# Mutating a minibinder against a bacterial four helix bundle protein

The target is a bacterial four helix bundle protein.

Target sequence: MSRRGFKDLIAWQKAKDLAVKIYRITGNGALSKDFGMRDQLCRSAVSIASNLAEGDERDTDKDAVRFFFIAKGSLAELRTQLLICCEVRLLNQSDYEHFEADCATLAKIIGSLIKFRQKAGRDGRRESSRDREQA

Starting binder: DDDDDDIVQILVLLQIQQEYKSRVAERGDEEEAKKIAIETFEEMMEDGSSENARKLAKKFFLQ

This is the structural model for those sequences.
Amino acid sequence: MSRRGFKDLIAWQKAKDLAVKIYRITGNGALSKDFGMRDQLCRSAVSIASNLAEGDERDTDKDAVRFFFIAKGSLAELRTQLLICCEVRLLNQSDYEHFEADCATLAKIIGSLIKFRQKAGRDGRRESSRDREQA
Amino acid sequence: DDDDDDIVQILVLLQIQQEYKSRVAERGDEEEAKKIAIETFEEMMEDGSSENARKLAKKFFLQ
């Protein structure tokens, strides 16, 4: 259990807000009629927030990083789907650009979370190898 | 541009700050957590950090 709770995690907050925006855009216009793409977009978007929450609840930095990488992968999936939507005119260029900017920002925030945890886990792992746990 | 890059830098800094504070609360080793936070921010900002944002981050974490 995270001491601060995953809802305080900035990456999670941004991912949750993005997922809400995806639900709203897919509930209107051309996307509301393309059930297959709508389903894929919503699944990808929810997966980002869900995996960030799960990672934040893990006991070790190593385990947390695994889930954060899954979230990063779901974000790449969403970015791909949004671009496809724009190119087939299910999403106009202006909306695509706003979503892409949000996705790029979130990617950097998740990356910082991963990098911090990797450094903390790597140092703890080296010190854990020195502190207690060895090969 | 400058405004968008500054917002992204601030959000990245704030995420790192959260991890730093959580690590200090968990382990109590402020100097190690500070080192990790500064290194993390420097690596994340290689491609766009302003001098002012970097100075702010270092000043914030050197307290």

Every structure and binding outcome here is predicted by computation rather than measured.

## L11->W, Q18->Y, E19->Y and T40->Y

Is this variant a stronger binder? No, it is predicted to be far weaker. The original residues all touch the target, with binder E19 forming salt bridges to target R4 and R117. Four aromatics may crowd the interface, but no reliable pose emerges to show it.

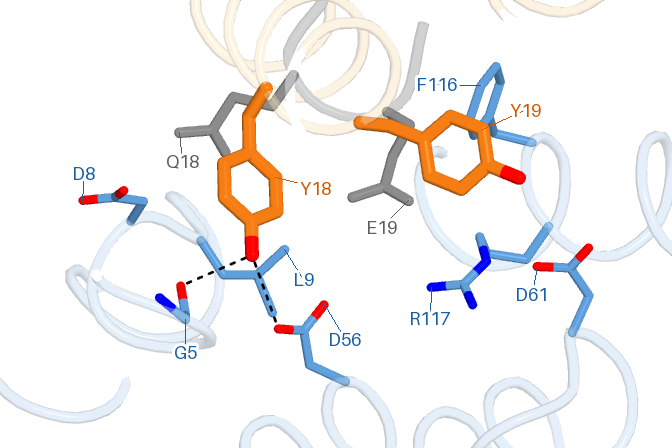
E19->Y and Q18->Y near target D8, F116 and R117, with old side chains gray, new ones orange and target residues blue. Throughout, dashed lines are the polar contacts of just the one model drawn; only those that persist from model to model count as bonds in the text.

## E19->I and E39->K

Were the binder to carry this pair, how would it fare? Likely far worse than the baseline. Isoleucine cannot keep binder E19's salt bridges, and lysine puts a positive charge where E39 rested against target K119. A poorer charge match is plausible, though the binder's placement is too uncertain to tell.

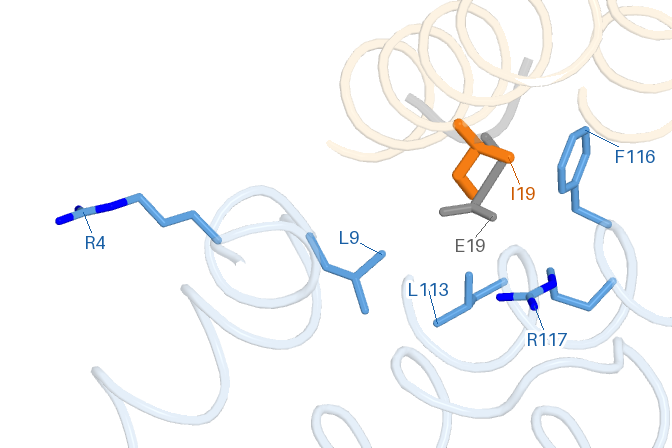
E19->I beside target R4, L113, F116 and R117.

## V12->Y, Y20->V, S22->D and A37->V

Would you keep this variant or drop it? Drop it; predicted binding suffers badly. Binder V12 sits against target K108, while the other three positions only graze the target. Tyrosine may be too large there, but without a dependable pose the cause stays open.

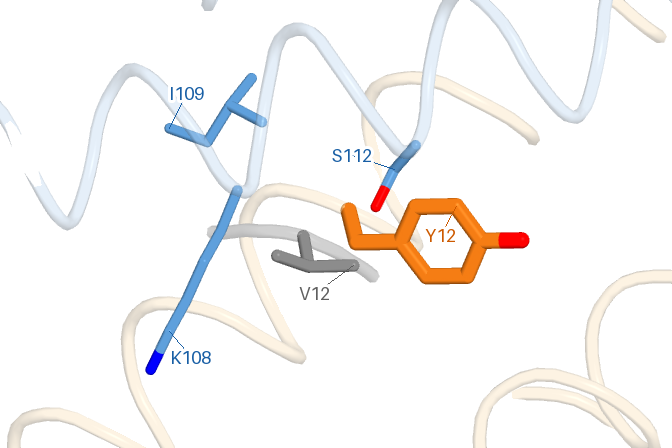
V12->Y beside target K108, I109 and S112.

## Q18->T and A25->W

Does this pair make a stronger binder? No, it is predicted to bind about as well, so the baseline stays. The shorter threonine loses binder Q18's hydrogen bonds to the backbone of target D8 and I10, while the tryptophan reaches target M1 and S2. Loss and gain may cancel.

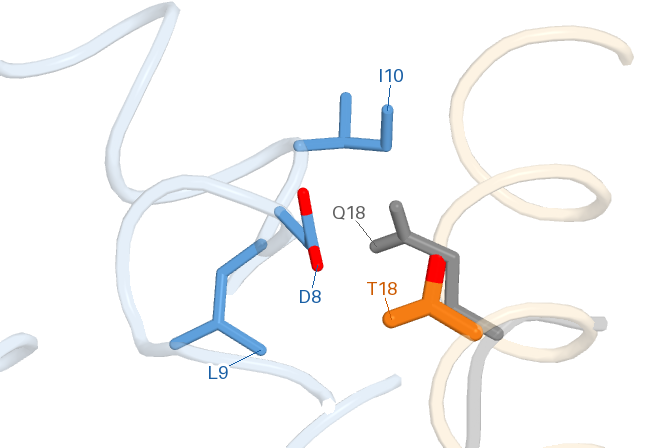
Q18->T beside target D8, L9 and I10.

## V8->L, L11->Q, Q15->W and R27->S

How would the binder fare with these first-helix mutations? Likely far worse than the baseline. Tryptophan still touches the target but loses binder Q15's hydrogen bonds to the backbone of target I10 and A11. Binder position 11 lets go of target K14 and I109, and binder V12 and I16 lose contacts too, suggesting a poorly seated helix.

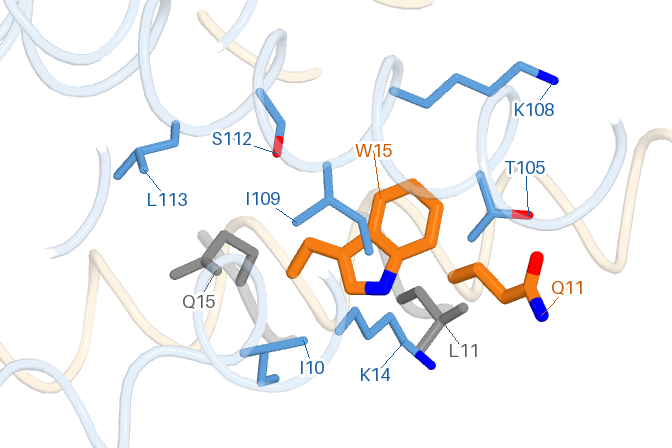
Q15->W and L11->Q near target I10, K14 and I109.

## E32->R and I36->A

Is this pair worth keeping? It could go either way; predicted binding hardly shifts, and the baseline stands. Arginine removes a like-charge pairing with target D123 and forms a salt bridge to target E127. Alanine keeps isoleucine's contacts with target F116, K119 and A120. The better charge match brings no evident net gain.

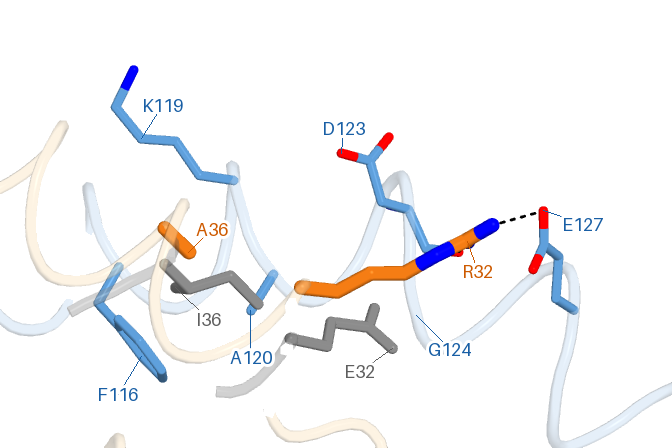
I36->A and E32->R near target F116, D123 and E127.

## Q18->R and T40->V

Is this variant a stronger binder? No, it is expected to bind about as well, and is set aside. Arginine gains a salt bridge to target D56 but approaches positive target R117, perhaps offsetting the benefit. Valine, similar in shape to threonine, keeps the contacts with target S112, K115 and F116.

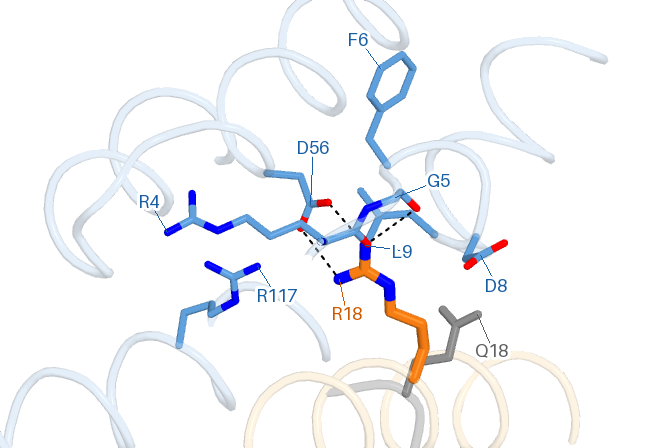
Q18->R near target G5, D56 and R117.

## V8->T, S22->D, R23->Y and M44->E

Were the binder to carry these four, how would it fare? Likely better, and this variant becomes the baseline. Binder T8 adds a hydrogen bond to target T105, while the new D22 and E44 form salt bridges to target R4 and K115, respectively. Binder Y23 gives up arginine's bridge to target D61 and lies against target F116 and A120. Acids seem to suit this basic surface, though no single mutation can take the credit.

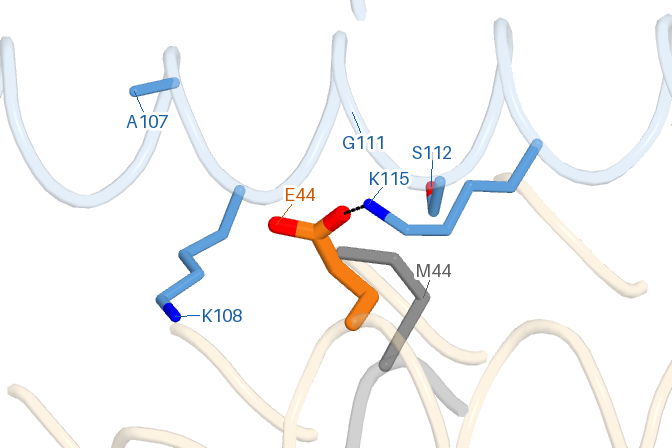
M44->E beside target K108, S112 and K115.

## L11->W, E19->V, I36->N and T40->E

Would you keep this set or drop it? Drop it; computed binding falls sharply. Valine cannot reproduce binder E19's salt bridge to target R117, and two binder residues touching target F116, I36 and T40, become more polar. That may suit the ring poorly, but there is no trustworthy pose to check.

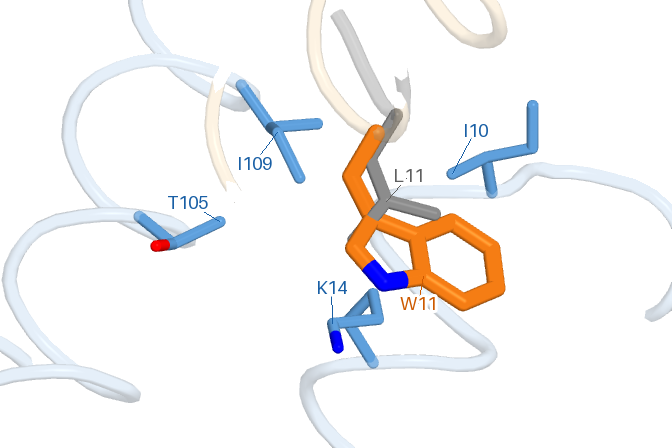
L11->W near target I10, K14 and I109.

## V12->Q, Q15->S, E19->M and E26->L

Do these mutations strengthen binding? No, predicted binding is about the same, and the baseline stays. Binder position 15 loses its hydrogen bonds to the target backbone, and positions 19 and 26 lose salt bridges. Perhaps in compensation, binder Q12 hydrogen bonds to target K108 and S112, while the long, flexible methionine maintains contact with target L113, F116 and R117.

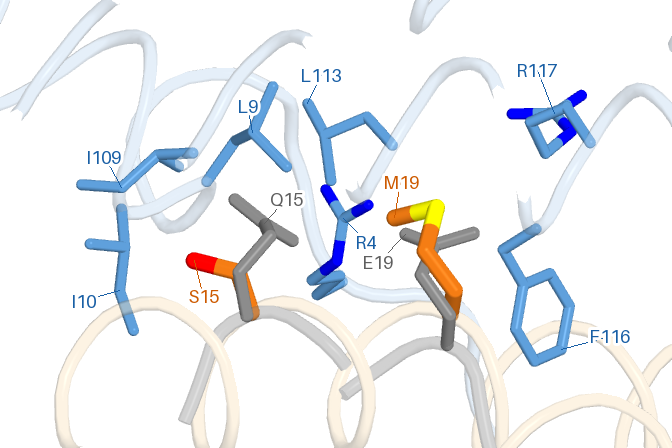
E19->M and Q15->S near target I10, L113 and R117.

## Q18->R, I36->E, E44->F and D47->N

How would a binder with these mutations compare? Likely far worse than the baseline. Phenylalanine loses binder E44's hold on the target, including the salt bridge to target K115, and binder E36 puts a charge against target F116. Either could hurt; Q18->R, tolerated earlier, is a weaker suspect.

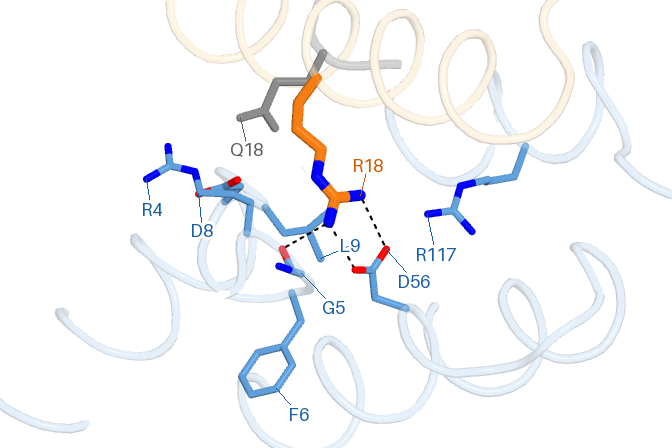
Q18->R near target L9, D56 and R117.

## L14->I and E43->D

Would you keep these two or drop them? Either would do; modelled binding doesn't shift, and neither is carried forward. Both swaps preserve the local chemistry: isoleucine still touches target I10, and the shorter aspartate still forms a salt bridge to target K119.

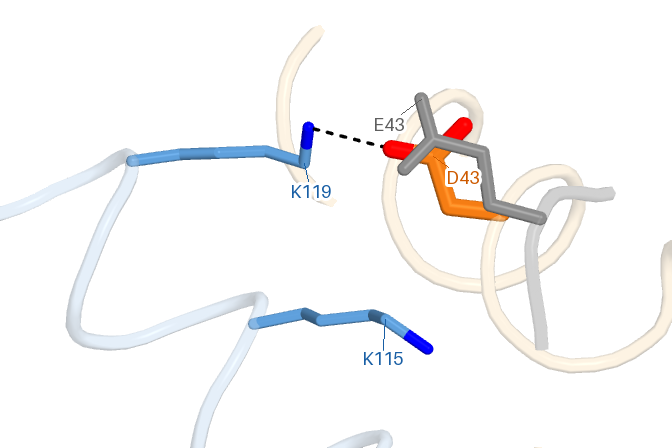
E43->D beside target K115 and K119.

## E46->K and A53->V

Is this variant a stronger binder? Yes, it is predicted to be stronger, and it becomes the baseline. Binder position 46 lies in a loop and 53 in the third helix, and neither steadily touches the target before or after. The contacts don't explain the gain; an effect on the binder's own fold is one possibility.

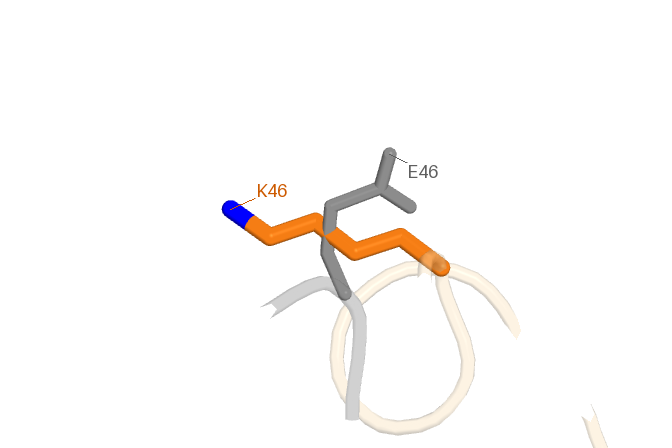
E46->K, with no target residue close enough to draw.

## T40->F and E43->D

Were the binder to carry this pair, how would it do? Likely worse than the baseline. Aspartate keeps the bridge to target K119, as when it was tolerated earlier, so suspicion falls on phenylalanine. Binder positions 40 and 23 both lose contact with target F116, suggesting that the ring is too bulky for threonine's place.

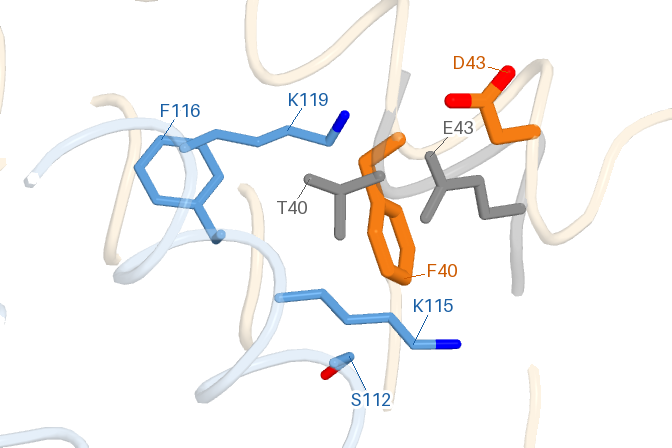
T40->F and E43->D near target K115, F116 and K119.

## T8->V, I36->E, E43->L and E44->M

Should this variant stay or go? Let it go; predicted binding suffers greatly. Valine loses the hydrogen bond to target T105, and binder positions 43 and 44 lose their salt bridges to target K119 and K115. Binder E36 gains a bridge to target K119, apparently too little to compensate, and again sits against target F116.

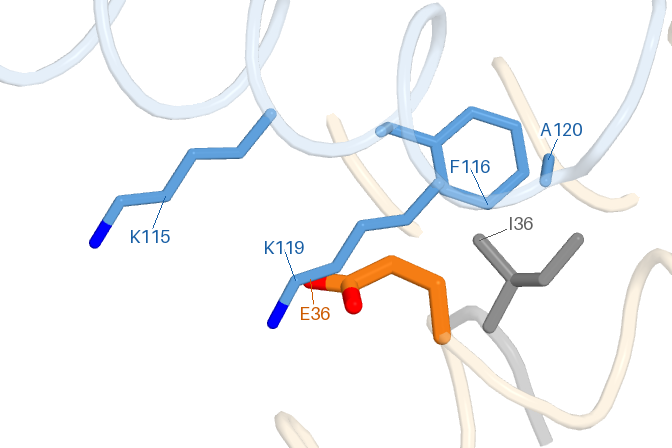
I36->E beside target F116, K119 and A120.

## Q15->M, I16->T, E19->Q and E43->W

Does this set bind more strongly? No, it is predicted to be far weaker. Binder T16 gains a hydrogen bond to target S112, but methionine loses those to the backbone of target I10 and A11. Salt bridges vanish at binder positions 19, 43 and 44. Similar losses at 15 and 19 were tolerated earlier, so the damage may be cumulative.

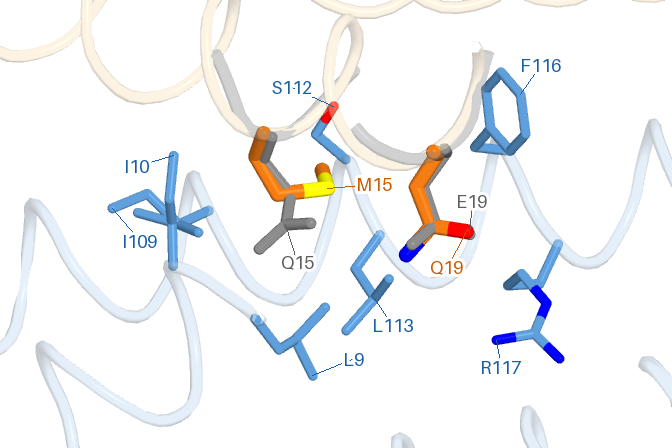
Q15->M and E19->Q near target I10, L113 and R117.

## V12->D, Q15->W, A33->I and E39->Y

How would the binder fare with these four? Likely far worse than the baseline. Aspartate puts a charge where valine met target K108 and I109, tryptophan replaces a glutamine bonded to the target backbone, and tyrosine cannot form a salt bridge with target K119. No convincing pose results, so these remain suspects only.

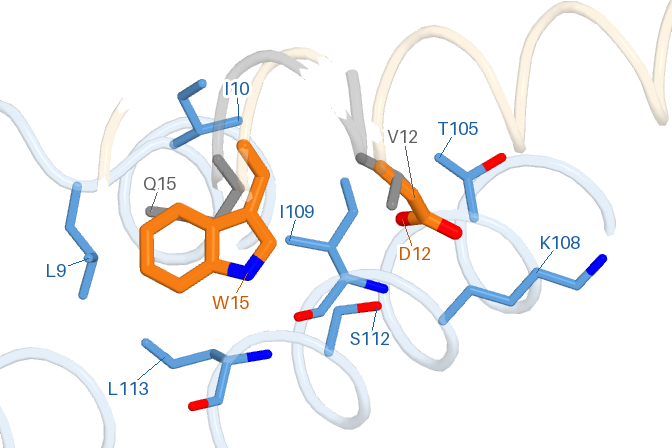
Q15->W and V12->D near target I10, K108 and I109.

## T8->V, V12->I, Q18->R and T40->V

Would you keep this variant or drop it? Either way; expected binding is about level, so the baseline stays. Binder V8 still touches target T105 without the hydrogen bond, and binder I12 and V40 keep their predecessors' partners, as similar shapes might suggest. Arginine again pairs with target D56 while approaching the like-charged target R117.

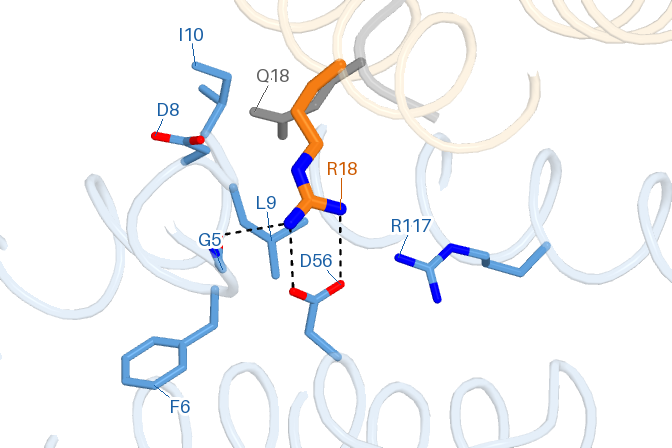
Q18->R near target D8, D56 and R117.

## What the predictions favor

The best design overall carries V8->T, S22->D, R23->Y, M44->E, E46->K and A53->V, and is predicted to bind better than the start.

Final binder: DDDDDDITQILVLLQIQQEYKDYVAERGDEEEAKKIAIETFEEEMKDGSSENVRKLAKKFFLQ

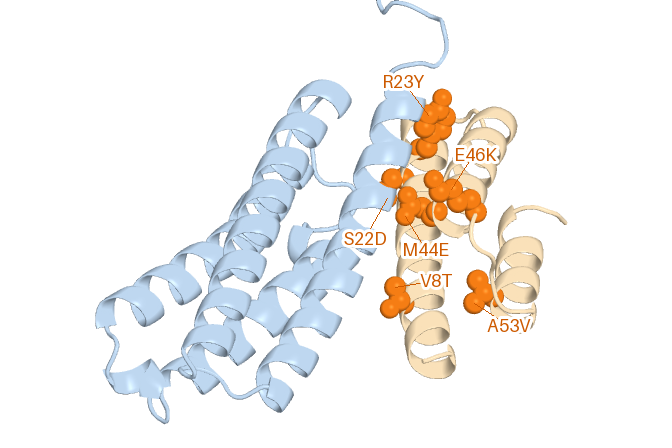
The final complex, with the target pale blue, the binder pale orange and the mutated side chains as orange spheres.

The predictions favor two binder helices that combine close packing with acids facing the target's positive charges. Binder E19, D22 and E26 meet the target arginines R3, R4 and R117, while binder E39, E43 and E44 meet target K115 and K119. Binder L11 and V12 cover target I109, and binder Y23, I36 and T40 surround target F116. Binder Q15 and Q18 hydrogen bond to the target backbone around I10, though each can be replaced in variants that gain other contacts.

On the binder, the favored choices are a small, branched threonine or valine at 40, a nonpolar residue at 36, glutamate at 44, and glutamate or possibly methionine at 19. The predictions argue against aromatics at 11, 12, 15 and 40, polar residues at 36, and stripping acids from the second helix. These warnings all come from combined mutations, so they describe patterns rather than isolated effects.